Designing a minibinder for a DUF7793 protein

How can a small protein cover exposed hydrocarbon that lies among positive charges? This site on a DUF7793 domain-containing protein from Chloroflexota sets aromatic and aliphatic side chains, which favor burial, beside lysines and arginines, whose charged tips need water or polar partners. All structures and binding outcomes here come from prediction, with nothing measured.

Target sequence: MAYELEMRDDGILRMAFIGDMDQQDLEAFRQEFDPFLESATEAEPLRVLVDGSRSGKYTSGARKIFVDLYRSLKIGNVALVAAPRYSRVLVGFVLKATGRDNIHLFDSEEEGLAWLRGES

Starting binder: GKKEFRKLLKELAREGIKLGAALLKGNPDPAAVKKWLEYLKNPDVKKFLKEKLGLSEKEIDDYVDPGKYENPDEDKLFDLIVKVVDEVEKQ

In silico complex, binder last:
């Protein structure tokens, strides 16, 4: 299991989760992610592109960290790209749990980036 | 009829989404778990689970064990809910 995390030149934070994830994996990810979140504000939240193409399943502990993270209003719009069906259903539960509508799904990175930039 | 069964499946999925969200928050209400698992006792739902998800009668009956309502295996329950919601949304 691994993750990728990169701030792009255009100010969009790119991330990917590879394989199955447990609580320890998400705790490690969060340590690297937290500085980006600390630099954001509710007025200027993070815009996030997530490559879902290599995602696996998440344990209960990992899922709870995901929901806790996505409650933050410092996280703005999230484009989830190429997600497998498990991840698509999971996003529905996350949106229900958080009461937000800020995660949208796309087939390609280009479409996700365009949406995040306001280019439709 | 088919209309009544489709309505039952939609209700199962809708309540499944609510329960899935509660599981993500870490605070599933045992009454909500019981309510959702009680759908699995319906013969038409069992047929759907066998035919579409490949579950055996024994696997389904294990889920509806009363002990599961208060101390569910959260990963197994979550995975079942995901599979059910996914399959109903394909219909």
């Amino acid at each position: 299991m691994a993750y990728e995390l990169e701030m792009r030149d255009d100010g969009i934070l790119r991330m990917a989760f590879i394989g199955d994830m447990d609580q320890q994996d998400l705790e490690a990810f969060r340590q690297e992610f937290d500085p980006f979140l600390e630099s954001a504000t509710e007025a200027e939240p993070l815009r996030v592109l997530v490559d879902g193409s290599r995602s696996g399943k998440y344990t209960s502990g990992a899922r709870k960290i995901f929901v806790d993270l996505y409650r933050s209003l410092k996280i703005g719009n999230v484009a989830l790209v190429a997600a497998p069906r498990y991840s698509r259903v999971l996003v529905g539960f996350v949106l229900k749990a958080t009461g937000r509508d800020n995660i949208h799904l796309f087939d390609s990175e280009e479409e996700g980036l365009a949406w995040l930039r306001g280019e439709s | 009829g088919k209309k009544e069964f489709r309505k039952l499946l939609k209700e199962l999925a809708r309540e499944g989404i609510k329960l899935g969200a509660a599981l993500l928050k870490g605070n599933p209400d045992p009454a909500a778990v019981k309510k959702w698992l009680e759908y699995l006792k319906n013969p038409d739902v069992k047929k759907f689970l066998k035919e579409k998800l490949g579950l055996s009668e024994k696997e389904i009956d294990d889920y509806v064990d009363p002990g599961k309502y208060e101390n569910p295996d959260e990963d197994k329950l979550f995975d079942l809910i995901v599979k059910v919601v996914d399959e109903v949304e394909k219909q």

Each mutant is made from, and compared with, the best design so far. Residues belong to the binder unless identified as the target's.

1. What does Gly26→Asp/Asp86→Gly do? Result: the modelled interface improves, and both replacements are kept. Position 86, in helix 6, gives up its salt bridge to target Arg85, and neighboring Glu87 takes it over. Asp26, in a loop, makes no steady contact. The new pairing may help, but neither replacement can be credited alone.

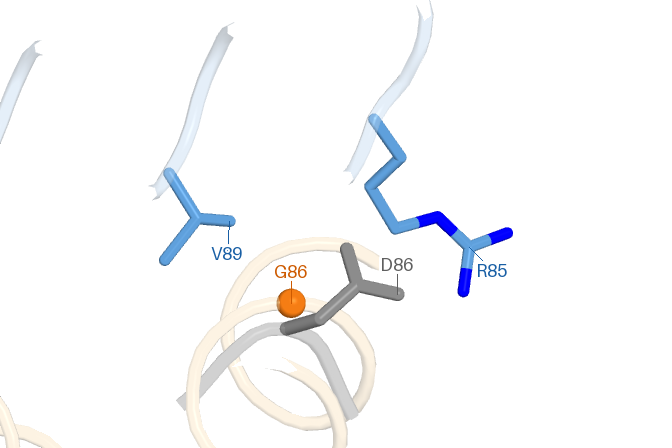
Asp86→Gly near target Arg85 and Val89, with the old side chain gray, the new orange and target residues blue. Here and below, any dashes link polar atoms that lie close in one sampled model; the text goes by what most predictions agree on, which may be fewer bonds.

2. How does Phe78→Ile fare? Result: a predicted loss. From helix 6, phenylalanine rests against target Arg63, Leu90 and Phe93. Isoleucine no longer reaches that leucine, and the Glu87 salt bridge also goes. Hydrophobicity alone seems insufficient without the ring's reach.

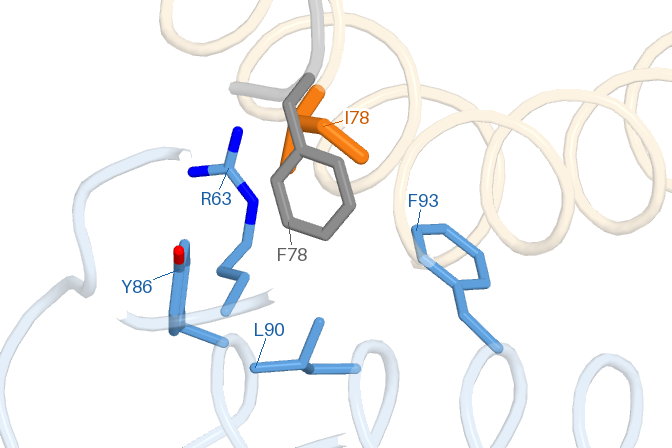
Phe78→Ile beside target Arg63, Tyr86, Leu90 and Phe93.

3. What follows from Glu74→Asp/Val82→Phe? Result: the modelled interface holds level, and neither is kept. The shorter Asp74 loses a hydrogen bond to target Ser60 and a salt bridge to target Lys64, while Phe82 adds contact with target Leu90. These and other shifts may offset one another.

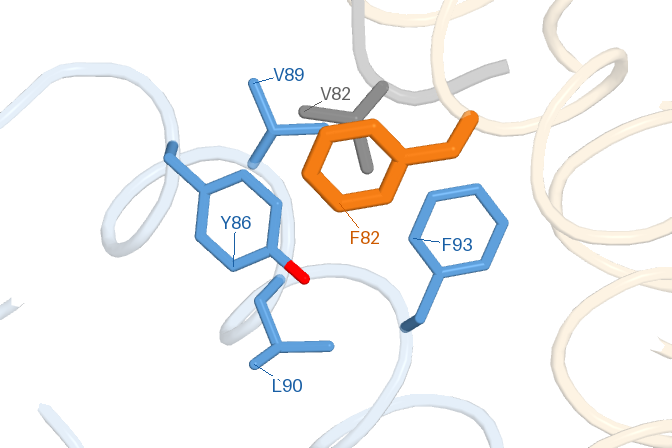
Val82→Phe with target Tyr86, Val89, Leu90 and Phe93.

4. What about Ala21→Phe/Leu24→Gln, in helix 1? Result: a large predicted loss, with no reliable placement of the binder. Leu24 had nestled among target Arg63, Val67, Leu90, Phe93 and Val94, largely greasy surroundings that probably suit an amide poorly. A ring at 21 might also crowd target Lys96 and Ala97.

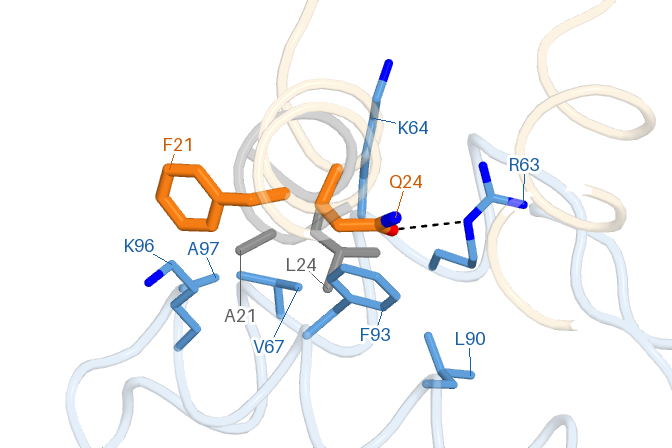
Ala21→Phe/Leu24→Gln near target residues including Val67, Leu90, Phe93 and Ala97.

5. Where does Asp79→Ser/Val82→Ala lead? Result: the modelled interface deteriorates. Uncharged serine forfeits the salt bridge to target Lys57, while alanine leaves target Tyr86 and only grazes target Val89 and Phe93. Either withdrawal could be responsible.

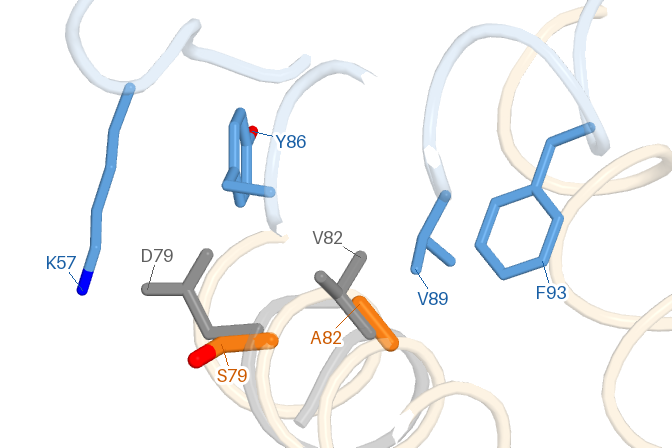
Asp79→Ser/Val82→Ala with target Lys57, Tyr86, Val89 and Phe93.

6. How does Ile17→Phe/Ala21→Lys compare? Result: a loss is predicted. Phe17 retains contact with target Phe93 and Lys96 and adds target Gly92. Lys21 loses target Ala97 and lies against target Lys96, where another positive charge may be unwelcome.

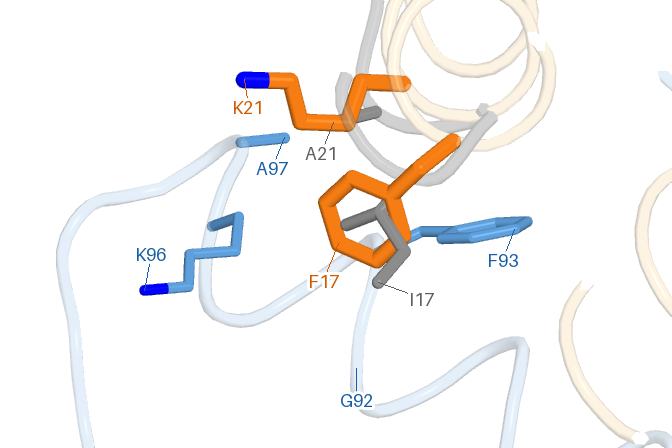
Ile17→Phe/Ala21→Lys beside target Gly92, Phe93, Lys96 and Ala97.

7. What happens with Val82→Phe/Val85→Met? Result: little predicted change, and the pair is set aside. Phe82 trades target Phe93 for target Arg85, and Met85 lets go of target Val89. A new salt bridge from Glu89 to target Arg85 may compensate for lost packing.

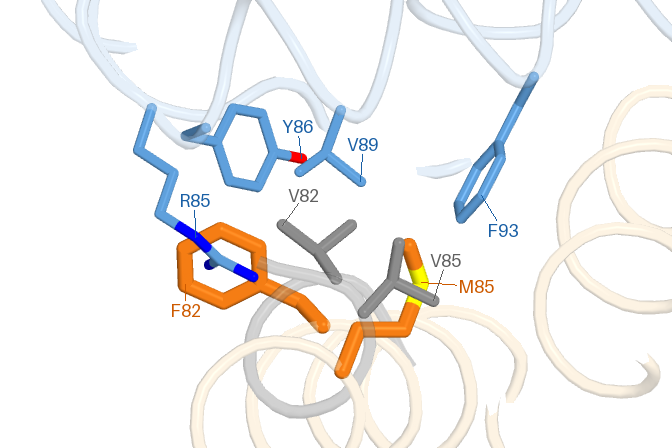
Val82→Phe/Val85→Met near target Arg85, Tyr86, Val89 and Phe93.

8. And Leu24→Ile/Val82→Ala? Result: the modelled interface deteriorates sharply. Isoleucine, branching closer to the backbone, misses target Leu90, while positions 82 and 85 both lose target Phe93. Thinner coverage of the hydrophobic patch is a plausible cause.

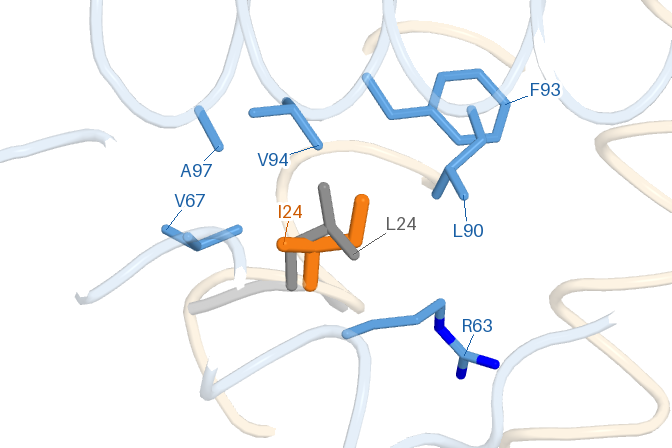
Leu24→Ile among target residues including Val67, Leu90, Phe93 and Val94.

9. What comes of Ala21→Gly/Ile81→Pro? Result: a large predicted loss. Without alanine's methyl group, position 21 merely brushes target Lys96 and Ala97. Pro81 still meets target Phe93, but proline and glycine both tend to destabilize helices, so the two binding helices may suffer.

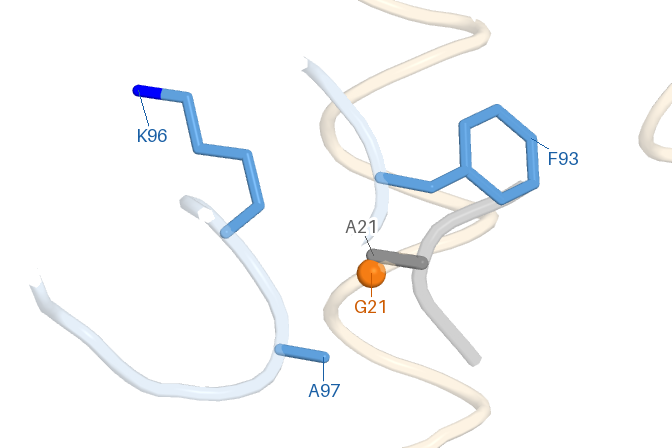
Ala21→Gly beside target Phe93, Lys96 and Ala97.

10. What is the effect of Asp26→Asn? Result: the prediction is essentially unchanged, and Asp26 stays. Neither side chain engages the target steadily, suggesting that charge matters little at this loop position.

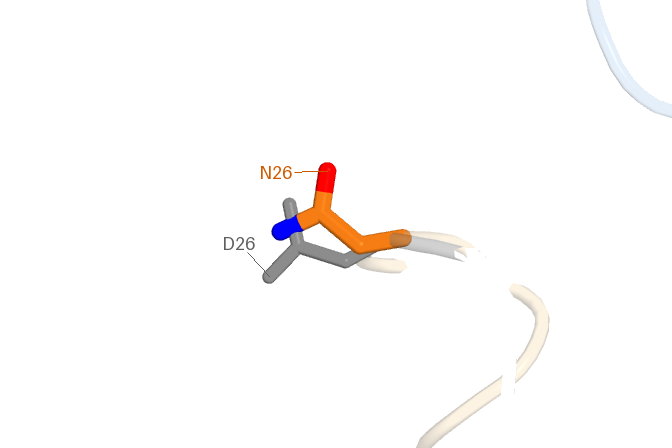
Asp26→Asn, with no target residue close enough to draw.

11. How does Leu23→Phe/Glu87→Asp fare? Result: the modelled interface stays about level, and neither is adopted. Position 23 only skims target Lys64 either way. The shorter Asp87 loses the salt bridge to target Arg85, so that bridge appears dispensable here.

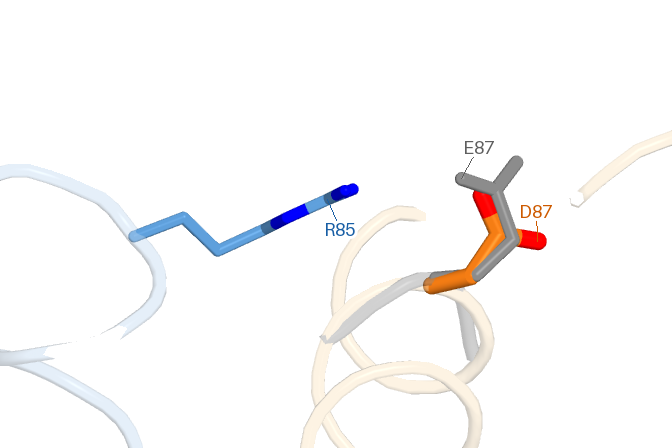
Glu87→Asp next to target Arg85.

12. What does Ala21→Val do? Result: a predicted gain, and Val21 is carried forward. Valine preserves the contacts with target Lys96 and Ala97 and also reaches target Phe93. Its two extra carbons probably fill space beside that ring without crowding it.

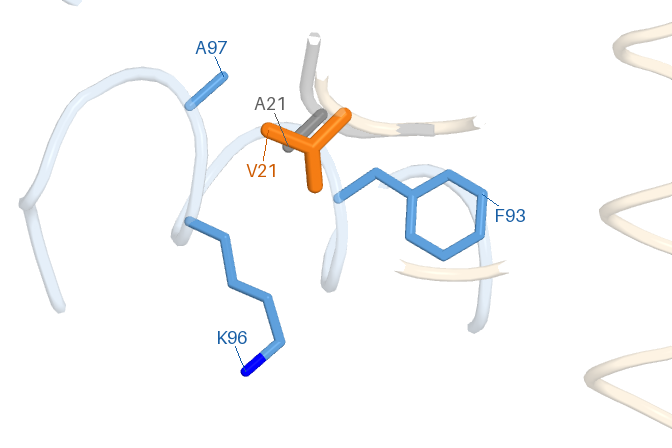
Ala21→Val beside target Phe93, Lys96 and Ala97.

13. What about Asp75→Leu/Val85→Trp? Result: the modelled interface deteriorates severely, leaving the binder's position uncertain. Asp75 had hydrogen-bonded to the backbone of target Ser60 and paired with target Arg63; a leucine side chain can do neither. Tryptophan may also be too bulky where valine met target Val89 and Phe93.

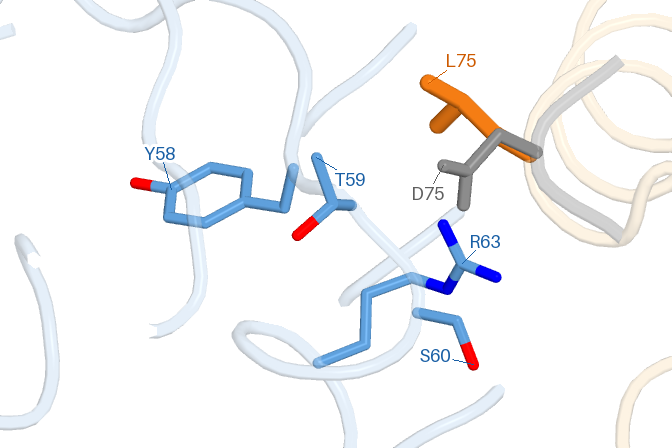
Asp75→Leu laid onto the earlier design's pose, near target Tyr58, Thr59, Ser60 and Arg63.

14. How does Val82→Phe behave alone? Result: a large loss is predicted. The ring adds contact with target Arg85, but Glu87 loses its bridge to that arginine and Val85 loses target Val89. Bulk here seems to displace neighbors. Mutants 3 and 7 tolerate it with other partners and with Ala21, so the cost apparently depends on context.

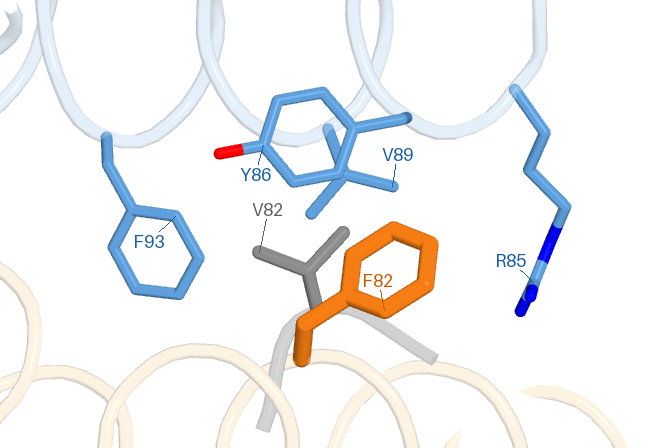
Val82→Phe with target Arg85, Tyr86, Val89 and Phe93.

15. Where does Asp75→Gly/Phe78→Gln lead? Result: the modelled interface deteriorates. Gly75 surrenders the bonds to target Ser60 and Arg63, although Gln78 and Asp79 now engage that arginine. These polar contacts apparently cannot replace both the aspartate and the ring's packing against target Tyr86, Leu90 and Phe93.

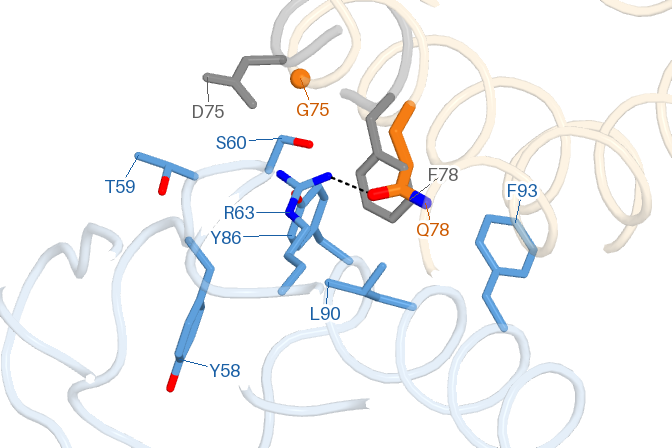
Asp75→Gly/Phe78→Gln near target residues including Ser60, Arg63, Leu90 and Phe93.

16. What follows from Gly1→Ser/Trp36→Phe? Result: the modelled interface improves, and both join the best design so far. Neither the chain's start nor position 36, in helix 2, touches the target steadily before or after. The contacts do not explain this gain.

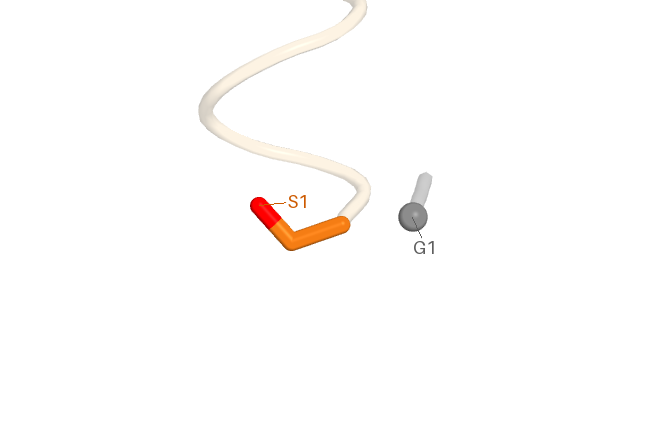
Gly1→Ser, with no target residue near enough to show.

17. And Pro30→Ala/Gly86→Asp? Result: no appreciable predicted change, so Pro30 and Gly86 remain. Position 30 has no lasting target contact, while Asp86 reclaims target Arg85 from Glu87. Either acid seems able to serve, which cautions against crediting that switch for the gain in mutant 1.

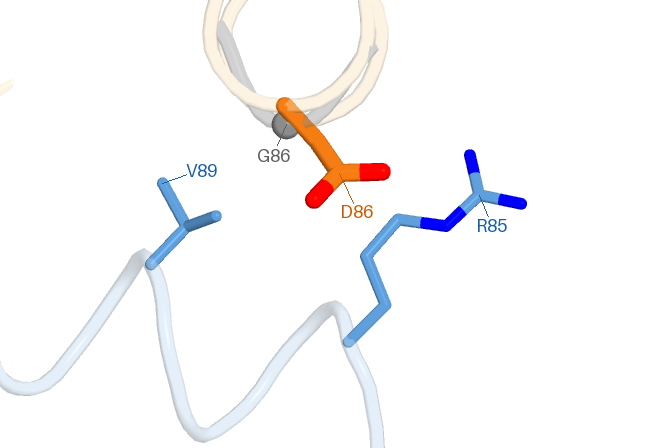
Gly86→Asp near target Arg85 and Val89.

18. What happens with Ile17→Val/Val82→Ala? Result: the modelled interface is much the same, and neither is retained. Val17 still meets target Phe93 and Lys96; Ala82 keeps target Val89 but loses target Tyr86. The losses in mutants 5 and 8 may therefore owe more to the accompanying replacements, or the earlier background, than to alanine itself.

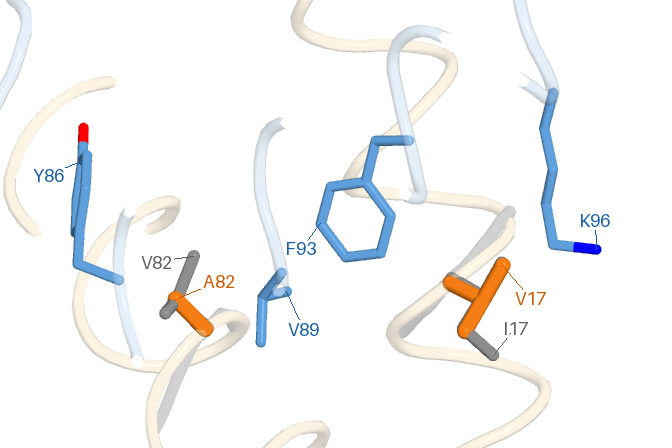
Ile17→Val/Val82→Ala with target Tyr86, Val89, Phe93 and Lys96.

19. How does Ile17→Met/Phe78→Glu compare? Result: a large predicted loss. Methionine keeps isoleucine's partners. Glu78 forms a salt bridge with target Arg63 but abandons target Tyr86, Leu90 and Phe93. The likeliest reading is that a charge pair cannot repay the lost aromatic packing.

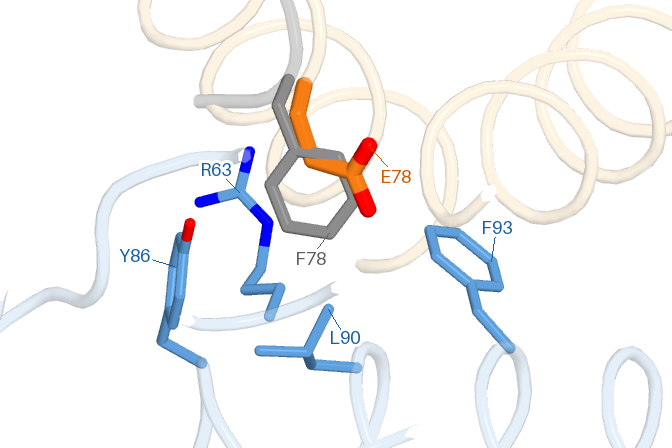
Phe78→Glu beside target Arg63, Tyr86, Leu90 and Phe93.

The best design overall is mutant 16, carrying Gly1→Ser/Ala21→Val/Gly26→Asp/Trp36→Phe/Asp86→Gly. It shows a large predicted gain over the start, and its interface is modelled with confidence.

Final sequence: SKKEFRKLLKELAREGIKLGVALLKDNPDPAAVKKFLEYLKNPDVKKFLKEKLGLSEKEIDDYVDPGKYENPDEDKLFDLIVKVVGEVEKQ

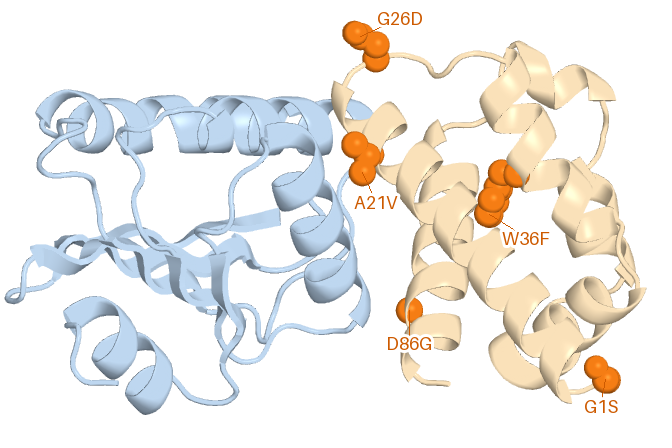
The final complex, with the target pale blue, the binder pale orange and side chains that differ from the start as orange spheres.

What does this target want? The predictions favor hydrophobic cover around target Phe93, supplied by Ile17, Val21 and Leu24 on helix 1 and Phe78, Ile81, Val82 and Val85 on helix 6. Single replacements give the clearest preferences: valine over alanine at 21, phenylalanine over isoleucine at 78, and valine over phenylalanine at 82. Support for leucine at 24 comes only from paired replacements.

At the rim, the models favor acids, with Asp75 meeting target Ser60 and Arg63 and Asp79 meeting target Lys57, though neither is tested alone. The pairing with target Arg85 is more forgiving. The predictions argue against polar side chains at 24 or 78, extra bulk at 82, and helix-breaking residues at 21 and 81. They also show that positions away from the interface can matter, for reasons the contacts do not reveal.